An antibody Fv against the DNA-binding TFAR19-related protein

The surface covered by this Fv was a largely helical face of the DNA-binding TFAR19-related protein (PDCD5, TFAR19) from the TACK group, together with a positively charged loop near the end of the sequence, which may represent one domain. All structures and binding effects here were predicted by computation, not measured in a lab.

Target sequence: MSYPNSDDENNISQEKNSELKAQKEQMLKQLLSPDARSRLNNIRMVKPDLANLVETYLVNLAAQGKMSGQISDEQLKQILLSIQQPKRDFKINRV

Starting design: VH: DVQLKQSGPGLVQPSQSLSITCTVSGFSLTDYDVHWVRQSPGKGLEWLGVIFDNGKTKYNAAFISRLTISKDNSKSQVFFKMNSLQANDTGIYYCGRDNEFNQLAYWGQGTSVTVSS VL: DIQMTQTTSSLSASLGDRVTISCRASQDVLDVLNWYQQKPDGTVKLLIYYAKYLQSGVPSRFSGSGSGTDYSLTISNLEQEDIATYFCQQTLKYPFTFGGGTKLEIK

Folding the sequences together gives this model.
């Protein structure tokens, strides 16, 4: 019935999560314009799962070399609309 | 009602070429990327390559010397061609549509390929 | 290339059980990881994308978790239709690589 949950794994996971968050935040600082970063930070306060989804998407695009330049606030708004209403993709400039 | 329908030969002689056509409906090839994946008894699932909405391609380095992916946007068709097949290329070949999050939400039915020796 | 490892190649469980399938990456994949279900007839279905987000139409008894190099798929309240092979896939870096699969059987 019950599955094992380990508090010892929780401590190790906290250290790994802190390093991963620092890497992710450094990448996002480079990927987002100041206005876009501010919007995403505000979204994180209210809808953290949505913010995390967008952040993971942006990190993925950057890691594959699919981005040129920073994401503007307008581009971020279009990404948010696309994610919440799944339909035709929102295109970001590809290299 | 997104669909990907695959056609092509099921039995191939050694050293021959494999050609599969993936015919898509419910979406435009100018809006979505199409990936190719195979499944073999020895190596499980392997990603082979992608053709992007703009027509550019990227291939798995292990297959780049013998794999060509192309498409005809007006016919809604993606073409897969792999040369110099050997017995270990036996498997099931799939096309799939990328759903913006680099995942294959829609798969073709698969093309079973046997390379007889 | 990023190697994806599913150390459990086959698993038996009872109806109603909670089952967890593990996936380990050879390097950090930043949650850019999908889970797929392949039925015995060969049809493949996306279950989870970006480690934890449920694909539309997938029952809520499926969930994903993990971070860094260690990820899991959990099926709560196992049903007969869940007989399948489950694959993880990273899509952070080319080539996009899959785990070896975990075949789930109902005993």
């Amino acid at each position: 019935m019950s599955y094992p949950n380990s508090d010892d794994e929780n401590n190790i996971s906290q250290e790994k999560n802190s390093e991963l968050k620092a890497q992710k935040e450094q990448m996002l600082k480079q990927l987002l314009s100041p206005d876009a970063r501010s919007r995403l930070n505000n979204i994180r306060m209210v809808k953290p799962d949505l913010a995390n989804l967008v952040e993971t998407y942006l990190v993925n695009l950057a890691a594959q070399g699919k981005m040129s330049g920073q994401i503007s606030d307008e581009q971020l708004k279009q990404i948010l609309l696309s994610i919440q209403q799944p339909k035709r993709d929102f295109k970001i400039n590809r290299v | 009602d997104v669909q990907l329908k695959q056609s092509g030969p099921g039995l191939v002689q050694p050293s021959q070429s494999l050609s599969i056509t993936c015919t898509v409906s419910g979406f435009s090839l100018t809006d979505y990327d199409v990936h190719w994946v195979r499944q073999s008894p020895g190596k499980g699932l392997e990603w082979l390559g992608v053709i992007f909405d703009n027509g550019k391609t990227k291939y798995n380095a292990a297959f780049i010397s013998r794999l060509t992916i192309s498409k005809d946007n007006s016919k809604s068709q993606v073409f897969f061609k792999m040369n110099s097949l050997q017995a270990n290329d036996t498997g099931i070949y799939y096309c799939g549509r990328d759903n913006e999050f680099n995942q294959l939400a829609y798969w073709g039915q698969g093309t079973s390929v046997t390379v007889s020796s | 290339d990023i190697q994806m490892t599913q150390t459990t190649s086959s698993l038996s469980a009872s109806l109603g059980d909670r089952v967890t399938i593990s996936c380990r990456a050879s390097q950090d994949v930043l949650d850019v990881l999908n889970w797929y279900q392949q039925k015995p007839d060969g049809t493949v279905k996306l279950l989870i994308y970006y480690a934890k987000y449920l694909q539309s139409g997938v029952p809520s008894r499926f969930s994903g978790s993990g971070s860094g190099t260690d990820y899991s798929l959990t099926i709560s309240n196992l049903e007969q239709e869940d007989i399948a092979t489950y694959f993880c896939q990273q899509t952070l870096k080319y080539p996009f690589t899959f785990g070896g699969g975990t075949k789930l059987e109902i005993k």

Numbering runs sequentially along each chain, not by an antibody scheme. Binder residues are marked heavy or light, and the starting design was the first lead.

Trial 1. Heavy T30N with light L92I left predicted binding about the same. In CDR-H1, heavy Thr30 had made a backbone hydrogen bond to the target's Lys91, whereas Asn held no steady contact. In CDR-L3, Ile at light 92 kept Leu's contact with target Ala63 and also reached Val59. A small loss and gain may have cancelled, and neither substitution was kept.

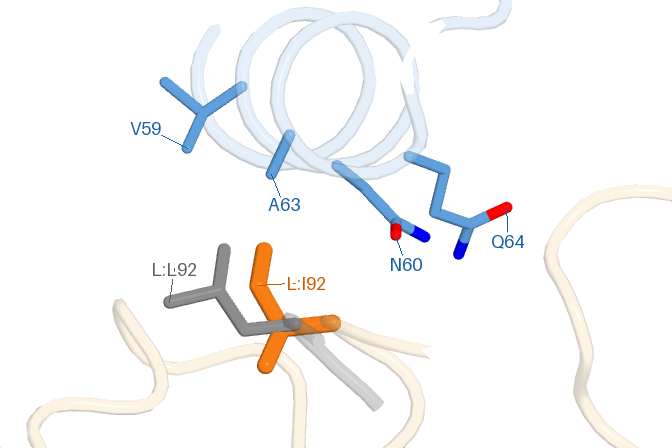
Light L92I near target Val59, Asn60, Ala63 and Gln64, with the old side chain gray, the new one orange and target residues blue. Dashes in these pictures mark polar contacts in a single prediction; the text follows the consensus of the predictions, so the two can differ.

Trial 2. Heavy F101Y with light Y94S was predicted to weaken binding. Heavy Phe101 in CDR-H3 had rested against the target's Leu53, Tyr57 and Ile83, and light Tyr94 in CDR-L3 against Gln64. The variant could not be placed reliably and was dropped. A hydroxyl in that greasy patch or the missing ring beside Gln64 could have been responsible.

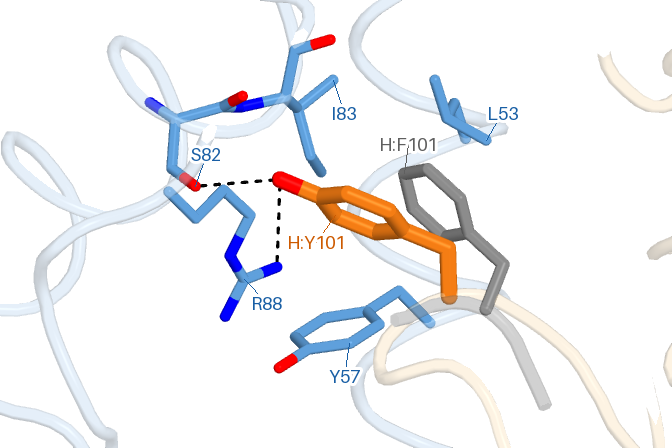
Heavy F101Y among target Leu53, Tyr57, Ser82, Ile83 and Arg88.

Trial 3. Light Y94F made no real difference to the modelled interface. Phe lay against target Gln64 just as Tyr had, suggesting that the hydroxyl was dispensable. The current lead stayed.

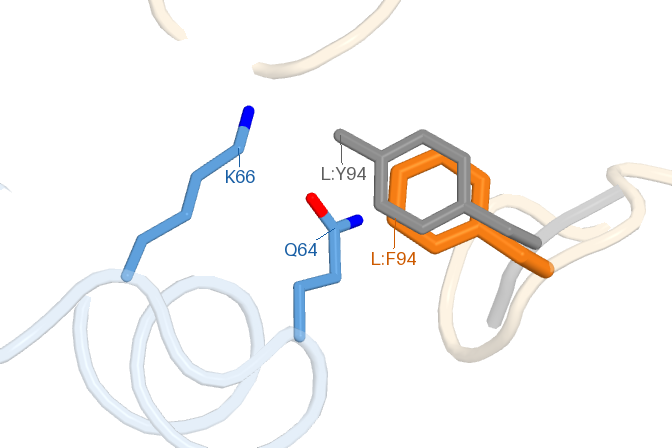
Light Y94F beside target Gln64 and Lys66.

Trial 4. Heavy D33L with light L92F was computed to be highly unfavorable. Heavy Asp33 in CDR-H1 had formed a salt bridge with target Arg94, and light Leu92 had touched Ala63. No trustworthy binding mode emerged, so lost charge and added bulk both remained possible causes. The pair was discarded.

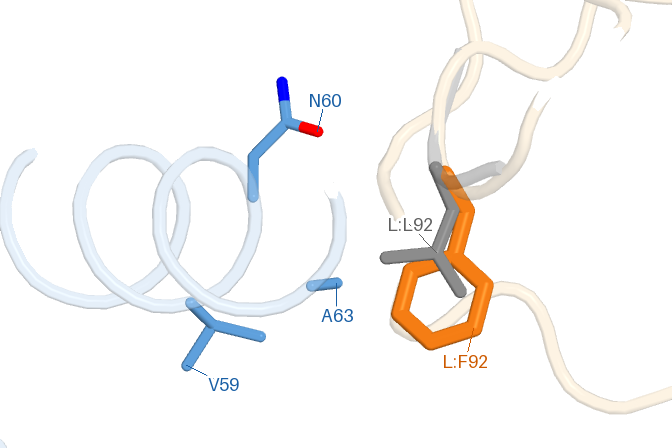
Light L92F, laid onto the earlier design's pose, near target Val59, Asn60 and Ala63.

Trial 5. With light K52N, predicted binding was weaker. This CDR-L2 lysine had paired with target Asp49, while the shorter, neutral Asn found no steady partner. The lost salt bridge may have contributed, though one replacement could not establish that. Lys was retained.

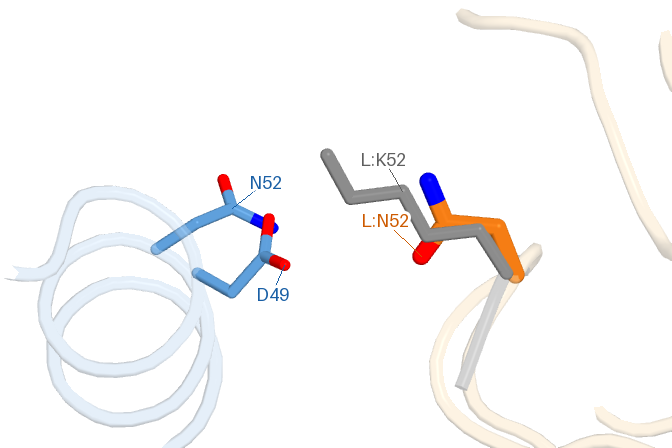
Light K52N near target Asp49 and Asn52.

Trial 6. Light Y50K made the modelled interface deteriorate sharply. Light Tyr50 in CDR-L2 had covered the target's Leu53, Thr56 and Tyr57 and hydrogen-bonded to Asn60. The Lys variant had no dependable pose and was rejected. A flexible, charged chain was probably a poor stand-in for a broad ring there.

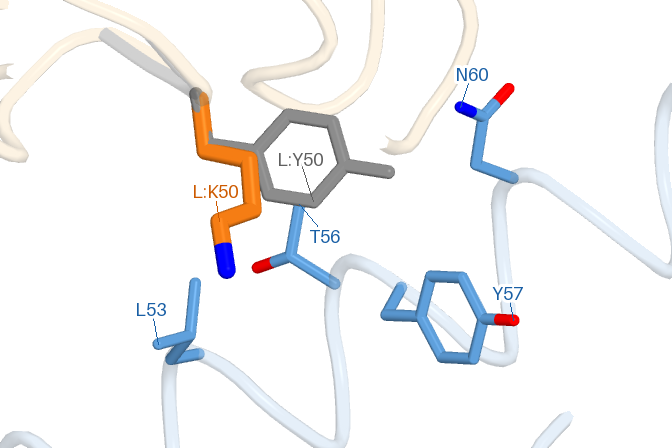
Light Y50K, laid onto the earlier design's pose, with target Leu53, Thr56, Tyr57 and Asn60.

Trial 7. Heavy E100P was predicted to strengthen binding. Glu in CDR-H3 had hydrogen-bonded to target Ser82, whereas Pro only grazed Tyr57 and Phe90. Light Tyr50 also gained packing against target Asn60. These modest contacts hardly explain the gain, but Pro may have stiffened the loop or suited its aromatic neighbors better than a charge did. This became the current lead.

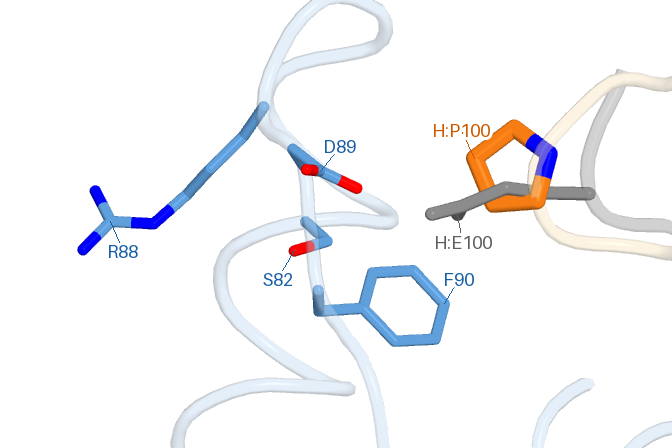
Heavy E100P near target Ser82, Arg88, Asp89 and Phe90.

Trial 8. Light V32I with light Y53S left predicted binding far weaker. Light Val32 in CDR-L1 had sat against target Asn60. Light Tyr53 in CDR-L2 had leaned on target Leu53 and hydrogen-bonded to Asn52 and the backbone of Asp49 and Leu53. The variant's placement was uncertain. Ser probably could not span that network, but crowding by Ile was also possible, and neither was kept.

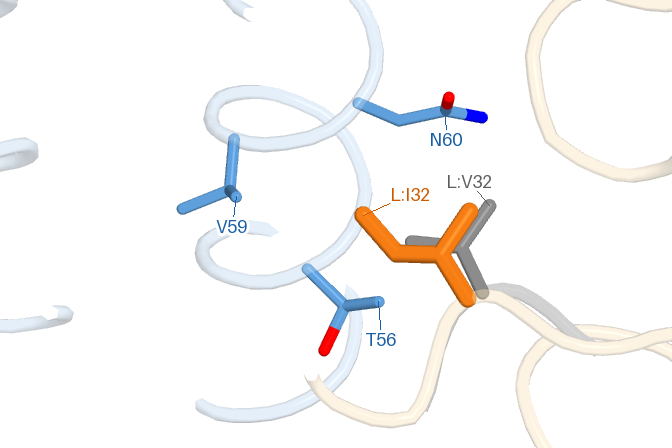
Light V32I beside target Thr56, Val59 and Asn60.

Trial 9. Heavy D33L alone was computed to be strongly unfavorable. Leu could not reproduce Asp's salt bridge to target Arg94, and no convincing pose was found. In this background, the acid seemed important for meeting the target's basic loop. The current lead was unchanged.

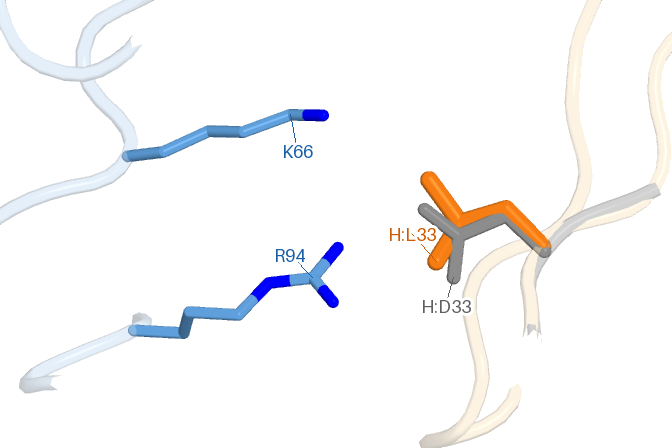
Heavy D33L, laid onto the earlier design's pose, near target Lys66 and Arg94.

Trial 10. Predicted binding was essentially unchanged by heavy D31R. This CDR-H1 Asp had only brushed target Lys91, and Arg brushed Asp89, Phe90 and Lys91. Such light contact may explain why a charge reversal was tolerated. It was not carried forward.

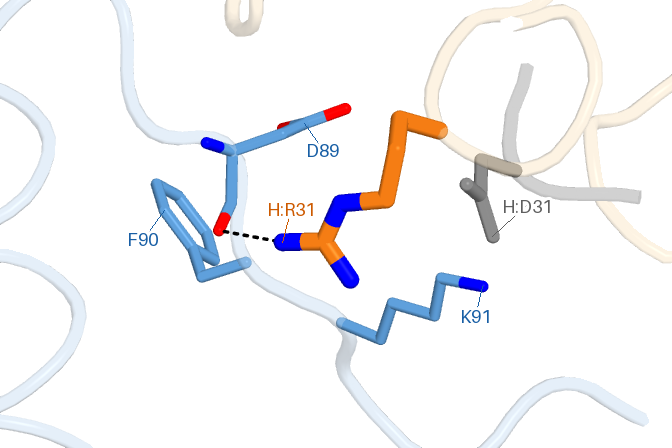
Heavy D31R near target Asp89, Phe90 and Lys91.

Trial 11. With heavy F52E, the modelled interface improved. Phe in CDR-H2 had lain against target Lys66, and Glu formed a salt bridge with it instead. An acid plausibly suited this basic region better than a nonpolar ring. The variant became the current lead, with heavy Pro100 retained.

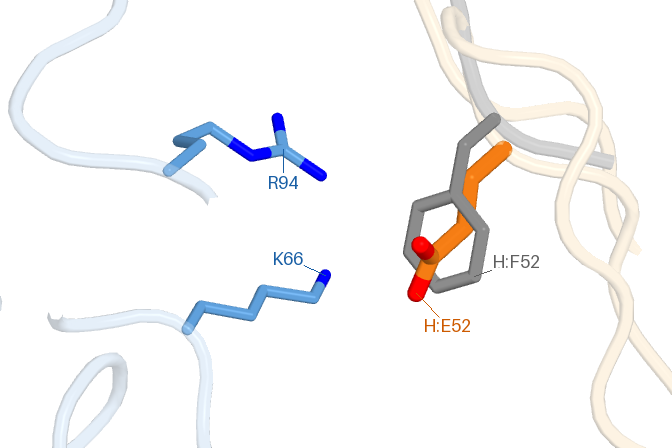
Heavy F52E near target Lys66 and Arg94.

Trial 12. Light Y50E was predicted to weaken binding severely. Tyr had covered target Leu53, Thr56, Tyr57 and Asn60, hydrogen-bonding to the last, while the Glu variant gave no reliable pose. Both charges had now fared badly, pointing to a need for the ring. Tyr stayed.

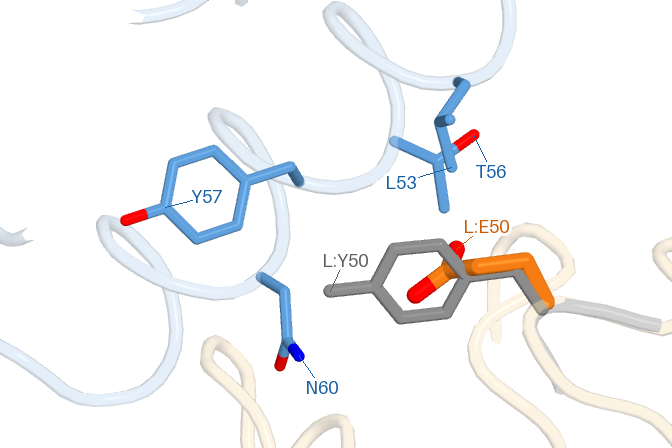
Light Y50E, laid onto the earlier design's pose, with target Leu53, Thr56, Tyr57 and Asn60.

Trial 13. Predicted binding was much weaker with light Y50I. Ile still touched target Leu53 and Thr56 but lost Tyr57 and Asn60. Elsewhere, heavy Asp33 and Asp53 lost salt bridges to target Lys66 and Lys91, respectively, and light Tyr53 lost its hydrogen bond to the Asp49 backbone. New contacts with target Thr56 and Gln64 did not compensate. Hydrophobicity alone was apparently insufficient, and the current lead stood.

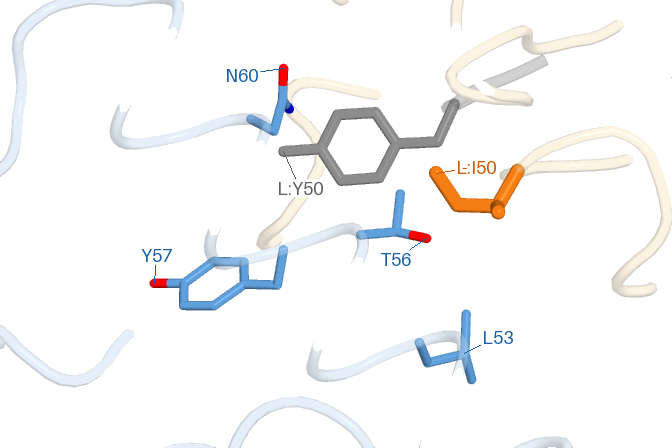
Light Y50I against target Leu53, Thr56, Tyr57 and Asn60.

Trial 14. Light K52S was computed to be roughly neutral. Like Asn earlier, Ser gave up the salt bridge to target Asp49 and made no steady contact. Light Tyr94 gained a hydrogen bond to target Lys66, while light Tyr50 lost packing against Asn60. The bridge thus seemed dispensable in this background, and the contacts do not clearly explain why Asn had fared worse. Ser was not adopted.

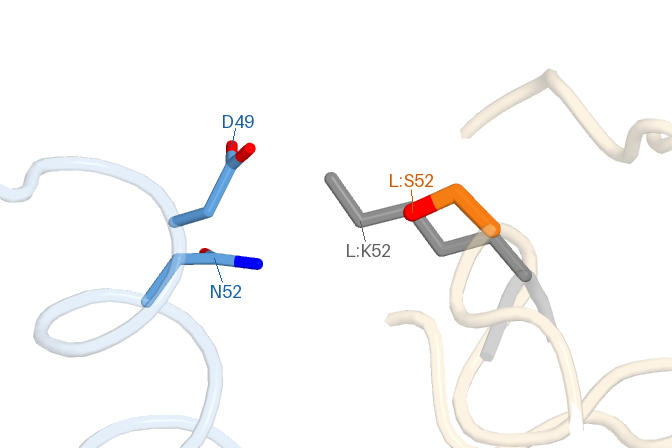
Light K52S near target Asp49 and Asn52.

Trial 15. Heavy D33L with heavy D98Y was predicted to strengthen binding. Leu gave up Asp's salt bridges to target Lys66 and Arg94 and settled against Asn93. Heavy 98 in CDR-H3 had no steady target contact as Asp or Tyr. Heavy Asp31 gained packing and a salt bridge with target Lys91, plus a backbone hydrogen bond to Asn93, while heavy Asp53 lost its bridge to Lys91. Why was D33L now tolerated? Heavy Glu52, absent in the earlier attempts, paired with both Lys66 and Arg94 and may have taken over Asp33's role. Tyr98 could also have reshaped the loops, so neither substitution can be credited alone. This became the current lead.

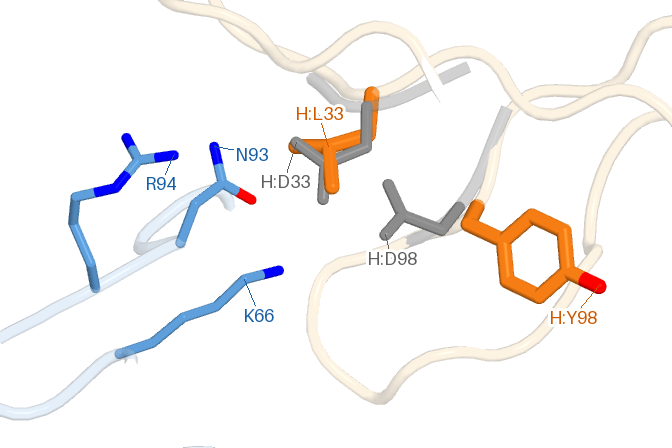
Heavy D33L and heavy D98Y, with target Lys66, Asn93 and Arg94.

That design was the best overall, carrying heavy D33L, F52E, D98Y and E100P with the original light chain. Its modelled interface was confident, and its predicted binding was far stronger than at the start.

Final design: VH: DVQLKQSGPGLVQPSQSLSITCTVSGFSLTDYLVHWVRQSPGKGLEWLGVIEDNGKTKYNAAFISRLTISKDNSKSQVFFKMNSLQANDTGIYYCGRYNPFNQLAYWGQGTSVTVSS VL: DIQMTQTTSSLSASLGDRVTISCRASQDVLDVLNWYQQKPDGTVKLLIYYAKYLQSGVPSRFSGSGSGTDYSLTISNLEQEDIATYFCQQTLKYPFTFGGGTKLEIK

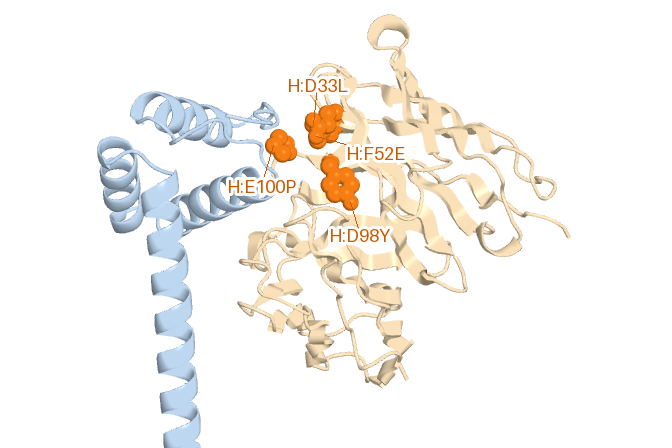
The final complex, with the target pale blue, the binder pale orange and side chains that differ from the start as orange spheres.

For this target, the predictions favor aromatic coverage of the helical face around Leu53 and Tyr57. Light Tyr50 had the clearest support, probably because it combined a ring with a hydrogen bond to target Asn60. Light Tyr53 and heavy Phe101 also look worth keeping, although they were changed only in pairs. Heavy 100 did better as Pro, beside target Tyr57 and Phe90.

The target's Lys66, Lys91 and Arg94 favor acidic partners, finally supplied by heavy Asp31, Glu52 and Asp53, while heavy Arg97 met target Asp89. Light 94 tolerated Phe, and light 52 tolerated Ser but not Asn. The predictions argue against charged or aliphatic replacements at light 50, and against removing the acid at heavy 33 unless another is placed to meet the same basic residues.